Engineer: How does a nanobody grip a site that mixes exposed aromatic rings with charged side chains? It has to cover the greasy surfaces without stranding polar groups away from water. The target here is a glutaredoxin from Betaproteobacteria.

Target sequence: MTHGTPTSQAATCPAVLTLYGRAWCHLCDDMRAALEPLLAEFGARVDVIDIDADPALEARYNEAVPVLSCDGVELCRYHFDEVRVRAVLSARNNAPASPALP

Starting nanobody: DVQLVESGGGLVQPGGSLRLSCAASGFTISDNDSGWFRQAPGKEREFIGAIFPGSTTAFYAVSEKGRFTISRDNSKNTLYLQMNSLRPEDTAVYYCAALIFDPENGASRRYWGQGTLVTVSS

Co-folded model of the target and the binder:
Amino acid sequence: MTHGTPTSQAATCPAVLTLYGRAWCHLCDDMRAALEPLLAEFGARVDVIDIDADPALEARYNEAVPVLSCDGVELCRYHFDEVRVRAVLSARNNAPASPALP
Amino acid sequence: DVQLVESGGGLVQPGGSLRLSCAASGFTISDNDSGWFRQAPGKEREFIGAIFPGSTTAFYAVSEKGRFTISRDNSKNTLYLQMNSLRPEDTAVYYCAALIFDPENGASRRYWGQGTLVTVSS
Repeated sequence: MTHGTPTSQAATCPAVLTLYGRAWCHLCDDMRAALEPLLAEFGARVDVIDIDADPALEARYNEAVPVLSCDGVELCRYHFDEVRVRAVLSARNNAPASPALP
Repeated sequence: DVQLVESGGGLVQPGGSLRLSCAASGFTISDNDSGWFRQAPGKEREFIGAIFPGSTTAFYAVSEKGRFTISRDNSKNTLYLQMNSLRPEDTAVYYCAALIFDPENGASRRYWGQGTLVTVSS
């Protein structure tokens, strides 16, 4: 009898935002800078994705950067929306355990 | 009409220097992101460095070794790339580029120049 039942992806990750941008884009840099205090406050992280490194991402985001998303949902683009980002991060941190954060 | 026109490329010996120019028209270069890229034969286009709006200092790709200097003359609406201590591996087509944000249409558009060829060879 083998014991190795494969497990599905059971691990949950901390909140990780995605920032699609370009290395030479001042609006992208501004958004990243505005986001940093909220990352620290809520214990969140951001993945910064350079769309110029991936032709599929460039095709999708060429005229849209910067774009900030969380869990595949766009939070804001071009300019940082602190109110909306804070609201999303707060809801994730304050969610009751039963509907919870897995 | 947005245009970027590079000039100053040519043949140079190893160890030599060149200054490339990028004349911008149809927009104010100091109000927008602008920078330099290059593409060597058979390679991907490579970021060299850029200057942000309102800044007087450039920043460079992590791989840049300090031989190149980017500057902007706002009165001439022109971006420059000073290249020193040139080597054969610097042979490439050099492009300037700008990101122009159009708030009326909610778009950020990337524009390229035509490129200028730099050949470093004995």

Analyst: Every structure and binding effect here is computed, and none is an experimental measurement. Numbering is sequential along each chain, with no antibody scheme.

The starting binder surrounds target Trp24 with Phe37, Phe47, Phe52, Phe59, Ala97 and Leu99. Its Asp33 hydrogen-bonds to target His26, while Arg109 and Arg110 in CDR3 pair with acidic target residues. Each design is made from and compared with the best so far, called the reference.

Engineer: What does p.Pro53Arg + p.Arg109Gln do?

Analyst: It ranks far worse. In the reference, binder Pro53 rests against target His26, and Arg109 forms a salt bridge with target Glu63. The variant has no reliable bound structure, and this design cannot separate the two changes.

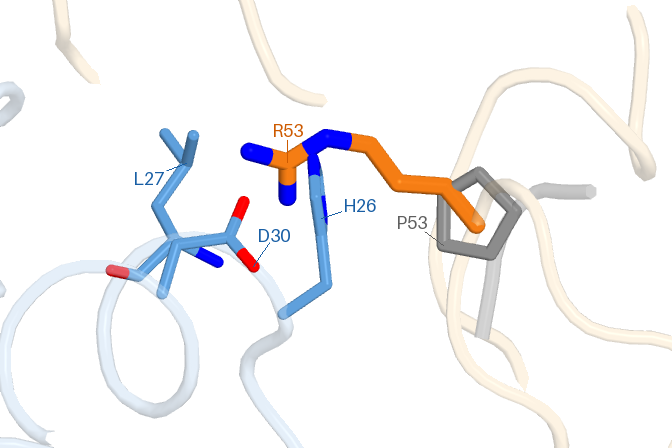
The p.Pro53Arg change is overlaid on the reference pose, with the old side chain gray, the new one orange, and target His26, Leu27 and Asp30 blue. The close-ups each come from a single predicted structure, whose polar contacts are dashed; the description keeps to bonds found in a majority of the models.

Engineer: And p.Phe52Asn + p.Ala97Val?

Analyst: Predicted affinity is much lower. Binder Phe52 in CDR2 lies across target Trp24, Cys25, His26 and Asp29, and Ala97 also meets that tryptophan. Losing the ring or crowding the tryptophan could be responsible, but the variant cannot be placed with confidence.

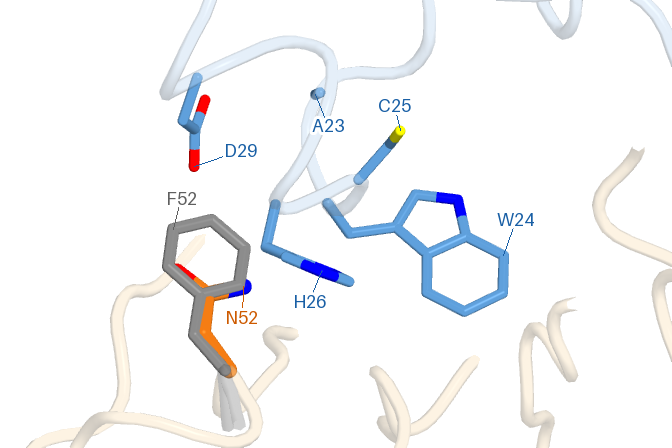
The p.Phe52Asn change is shown beside target Trp24, Cys25, His26 and Asp29.

Engineer: What about p.Phe52Leu?

Analyst: It is expected to be a far weaker binder, with no dependable docking. Leucine is still hydrophobic, which suggests that the surface around target Trp24 and His26 needs the breadth of a flat ring.

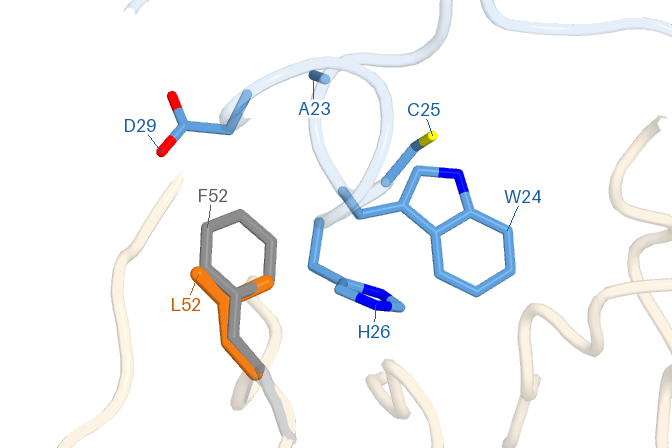
Here p.Phe52Leu is laid onto the reference pose near target Trp24, Cys25, His26 and Asp29.

Engineer: How does p.Asp33Leu + p.Arg109His fare?

Analyst: The pair is predicted to be strongly deleterious. Binder Asp33 in CDR1 hydrogen-bonds to both the backbone and side chain of target His26, which leucine's side chain cannot do. A mostly neutral histidine would also pair poorly with target Glu63. Either loss could matter, and no clear binding mode emerges.

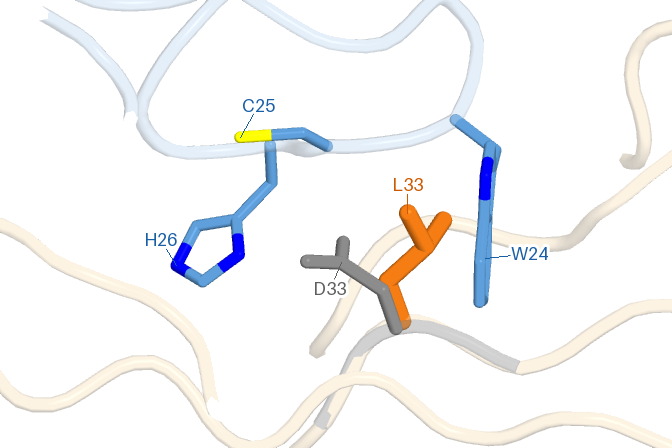
The p.Asp33Leu change is superimposed on the reference pose by target Trp24, Cys25 and His26.

Engineer: What happens with p.Leu99Tyr?

Analyst: It is predicted to diminish binding sharply. Binder Leu99 fits against target Arg22, Trp24 and Cys25. A longer, rigid tyrosine may not fit that space, though its placement is too uncertain to tell.

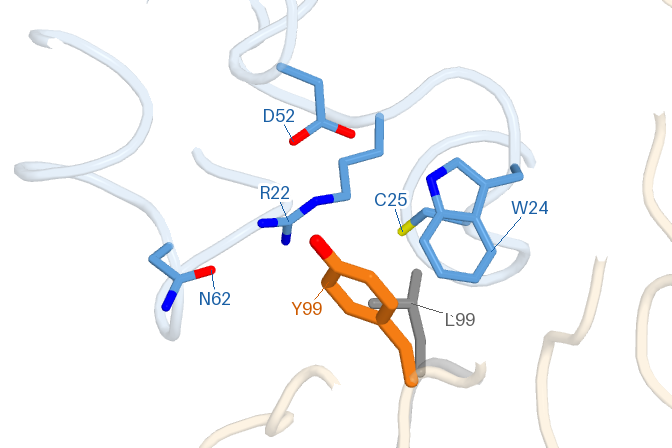
An overlay on the reference pose shows p.Leu99Tyr among target Arg22, Trp24 and Cys25.

Engineer: And p.Asp33Glu?

Analyst: It ranks far worse, without a trustworthy pose. The charge is unchanged, so the extra methylene probably moves the carboxylate out of position for the hydrogen bonds to target His26.

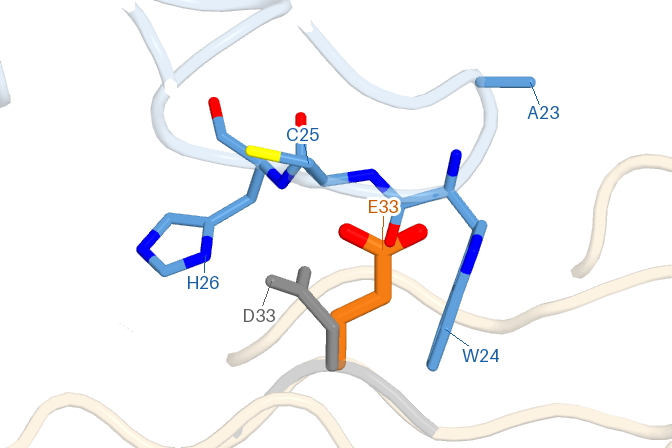
Target Trp24, Cys25 and His26 surround p.Asp33Glu, laid onto the reference pose.

Engineer: What about p.Phe52Tyr?

Analyst: Predicted affinity is higher, and this becomes the reference. Tyrosine keeps the ring's contacts and adds hydrogen bonds to target Asp29 and the backbone of Cys25. The gain plausibly comes from serving these polar neighbours without giving up aromatic packing.

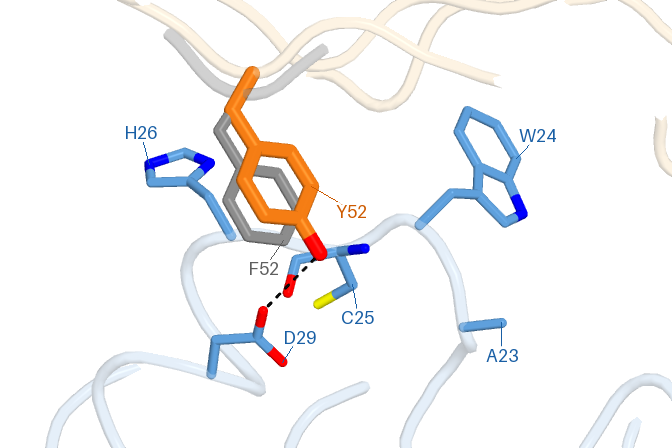
The p.Phe52Tyr change appears with target Trp24, Cys25, His26 and Asp29.

Engineer: What does p.Ser34Met + p.Ser108Leu do?

Analyst: It is predicted to be beneficial, and both changes join Tyr52 in the reference. Binder Ser34 has no consistent target contact, and methionine only grazes target Trp24. Leu108 keeps serine's backbone-to-backbone hydrogen bond with target Glu63, while binder Phe101 loses touch with target Leu27. These contacts do not explain the gain, and neither change can be credited alone.

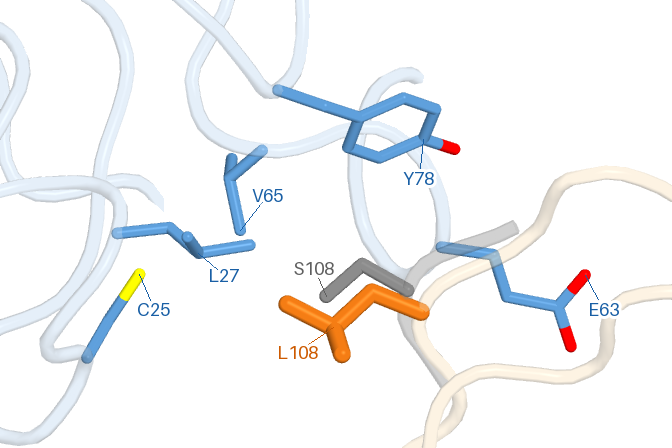
The p.Ser108Leu change is shown near target Leu27, Glu63, Val65 and Tyr78.

Engineer: And p.Arg109Gln by itself?

Analyst: It is expected to bind much more weakly. Glutamine still touches target Glu63 and hydrogen-bonds to it, but the salt bridge is gone. A neutral hydrogen bond seems a poor substitute for the charge pair.

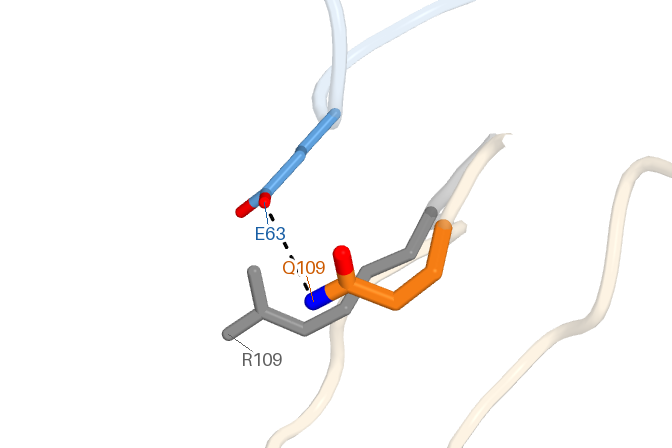
The p.Arg109Gln change is drawn with target Glu63.

Engineer: How about p.Ala107Asn?

Analyst: It is predicted to be neutral, so the reference keeps alanine. Both residues touch target Glu63, and asparagine adds a hydrogen bond to it, while the backbone of binder Leu108 gains one to target Tyr78. Such bonds may only repay the cost of displacing water.

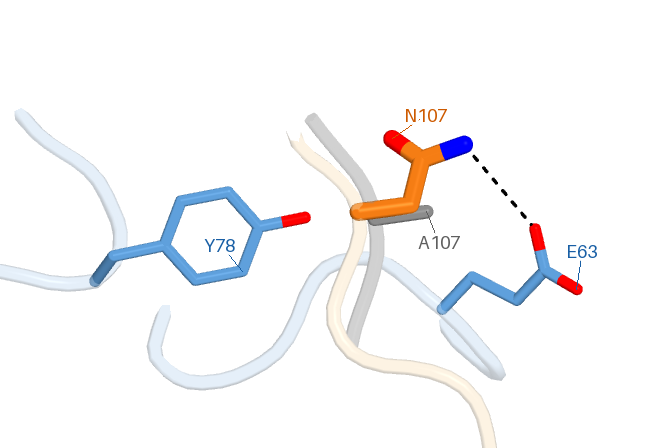
The p.Ala107Asn change appears beside target Glu63 and Tyr78.

Engineer: What happens with p.Arg109Pro?

Analyst: Predicted affinity is far lower, and the binder finds no convincing placement. Like glutamine, proline removes the charge that pairs with target Glu63, and it may also distort the loop.

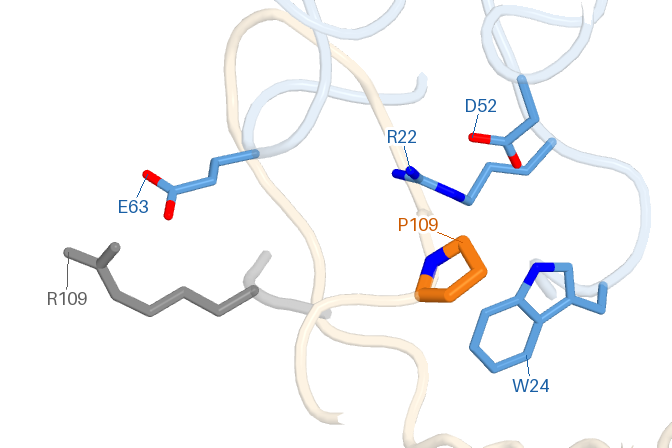
The p.Arg109Pro change is overlaid on the reference pose near target Arg22, Trp24, Asp52 and Glu63.

Engineer: And p.Gly106Pro?

Analyst: It is predicted to boost binding greatly and becomes the reference. Proline keeps glycine's backbone hydrogen bond to target Tyr78 and adds packing against that residue. Binder Phe101 regains target Leu27 and binder Leu108 reaches target Val65, although Tyr52 loses its bond to the target's Cys25 backbone. The added packing, perhaps with a stiffer CDR3, likely outweighs that loss.

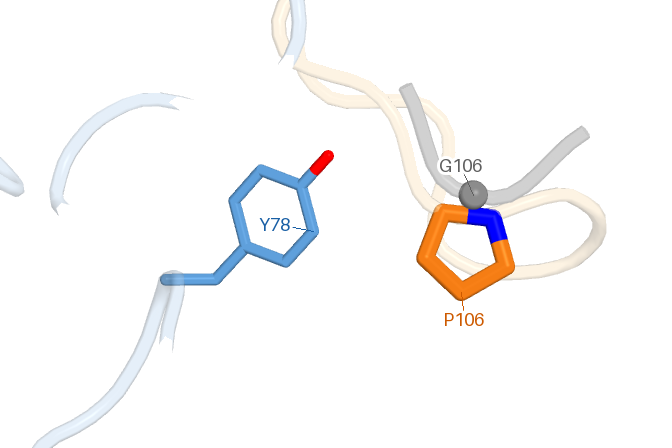
The p.Gly106Pro change is shown with target Tyr78.

Engineer: What does p.Ala97Leu do?

Analyst: It ranks much worse. Leucine still contacts target Trp24, but binder Asp33 loses that tryptophan and binder Leu99 loses target Arg22, even as Tyr52 recovers its bond to the target backbone. The extra bulk seems to disturb a pocket that alanine leaves open.

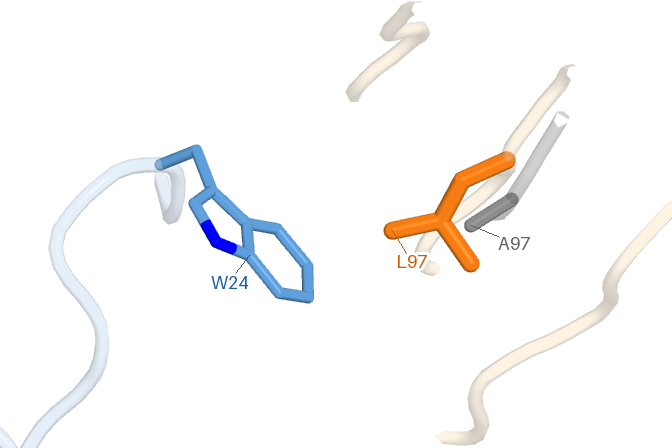
The p.Ala97Leu change is drawn beside target Trp24.

Engineer: How does p.Asp33Gln fare?

Analyst: It is predicted to be highly deleterious, leaving the complex poorly defined. Glutamine can form hydrogen bonds but is longer than aspartate and uncharged. Together with the glutamate result, this suggests that target His26 needs a partner with aspartate's short reach.

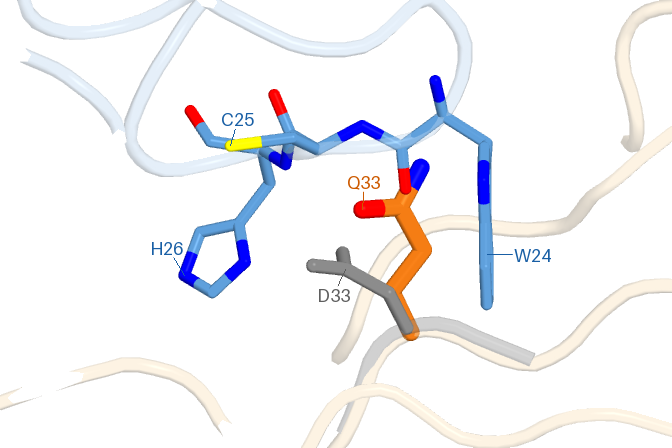
An overlay on the reference pose shows p.Asp33Gln with target Trp24, Cys25 and His26.

Engineer: What about p.Ala98Ile + p.Leu108Tyr?

Analyst: That design is expected to be a far weaker binder. Binder residue 98 only brushes target Trp24 either way. Tyr108 lies against target Cys25 and Leu27, giving up leucine's backbone bond to Glu63 and contact with Val65. Binder Ala107 gains target Glu63, but Asp33 and Arg110 lose packing against target Cys25 and Arg22, respectively. The loop may shift, through either change or both.

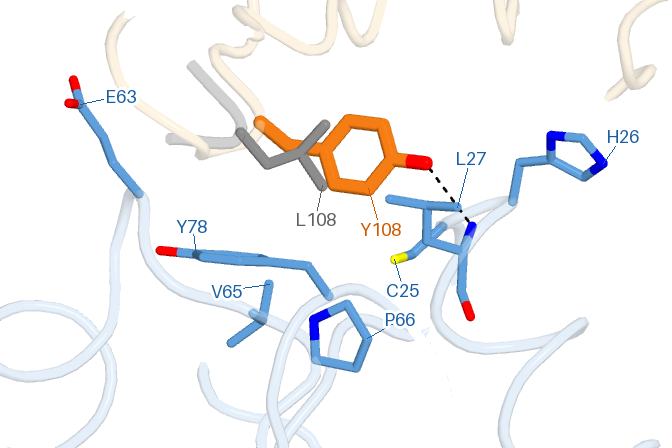
The p.Leu108Tyr change appears among target Cys25, Leu27, Glu63 and Val65.

Engineer: And p.Pro106Glu?

Analyst: Predicted affinity is lower, so proline stays. Glutamate retains the backbone bond to target Tyr78 but loses the packing there. Binder Phe101 lets go of target Leu27, and Tyr52 regains its bond to target Cys25. This resembles the glycine pattern, suggesting that the proline ring itself matters.

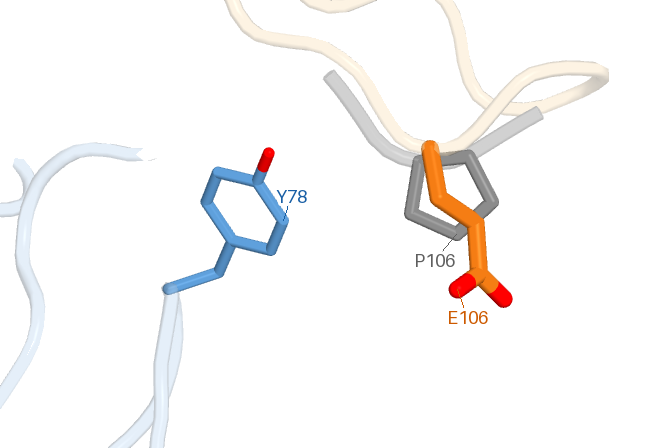
The p.Pro106Glu change is shown next to target Tyr78.

Engineer: Which design is best overall?

Analyst: The one carrying p.Ser34Met + p.Phe52Tyr + p.Gly106Pro + p.Ser108Leu. It ranks far better than the start, with a confidently predicted interface.

Final nanobody: DVQLVESGGGLVQPGGSLRLSCAASGFTISDNDMGWFRQAPGKEREFIGAIYPGSTTAFYAVSEKGRFTISRDNSKNTLYLQMNSLRPEDTAVYYCAALIFDPENPALRRYWGQGTLVTVSS

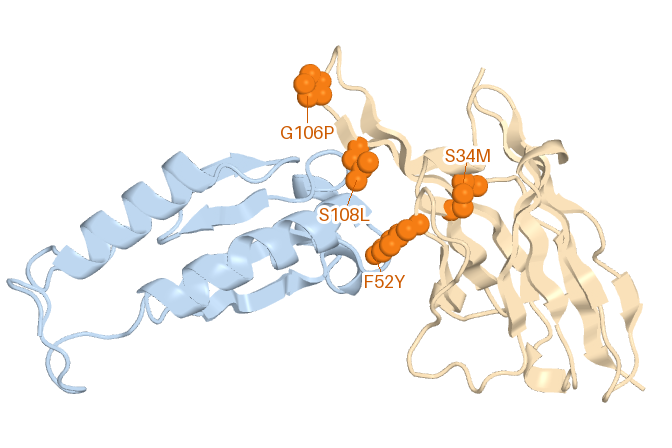
The whole final complex shows the target in pale blue and the binder in pale orange, with side chains that differ from the start as orange spheres.

Engineer: So what does this target want from a binder?

Analyst: The predictions favor a snug pocket for target Trp24, lined by binder Phe37, Phe47 and Phe59, with a small Ala97 and an aliphatic Leu99. Beside it, they favor a short acid, Asp33, for target His26, and an aromatic ring at binder position 52, preferably tyrosine with its bond to target Asp29.

Along CDR3, they favor Pro106 against target Tyr78, a backbone bond from Leu108 to target Glu63, and a positive Arg109 for that same glutamate. Binder Phe101 covers target Leu27 and Tyr78, and Arg110 pairs with target Asp52 and Glu58, though these two, like the three pocket phenylalanines, are never varied.

The predictions disfavor enlarging binder residues 97 or 99, lengthening 33, removing the ring at 52 or neutralizing 109. Even a conservative change can be costly when its shape does not match the site.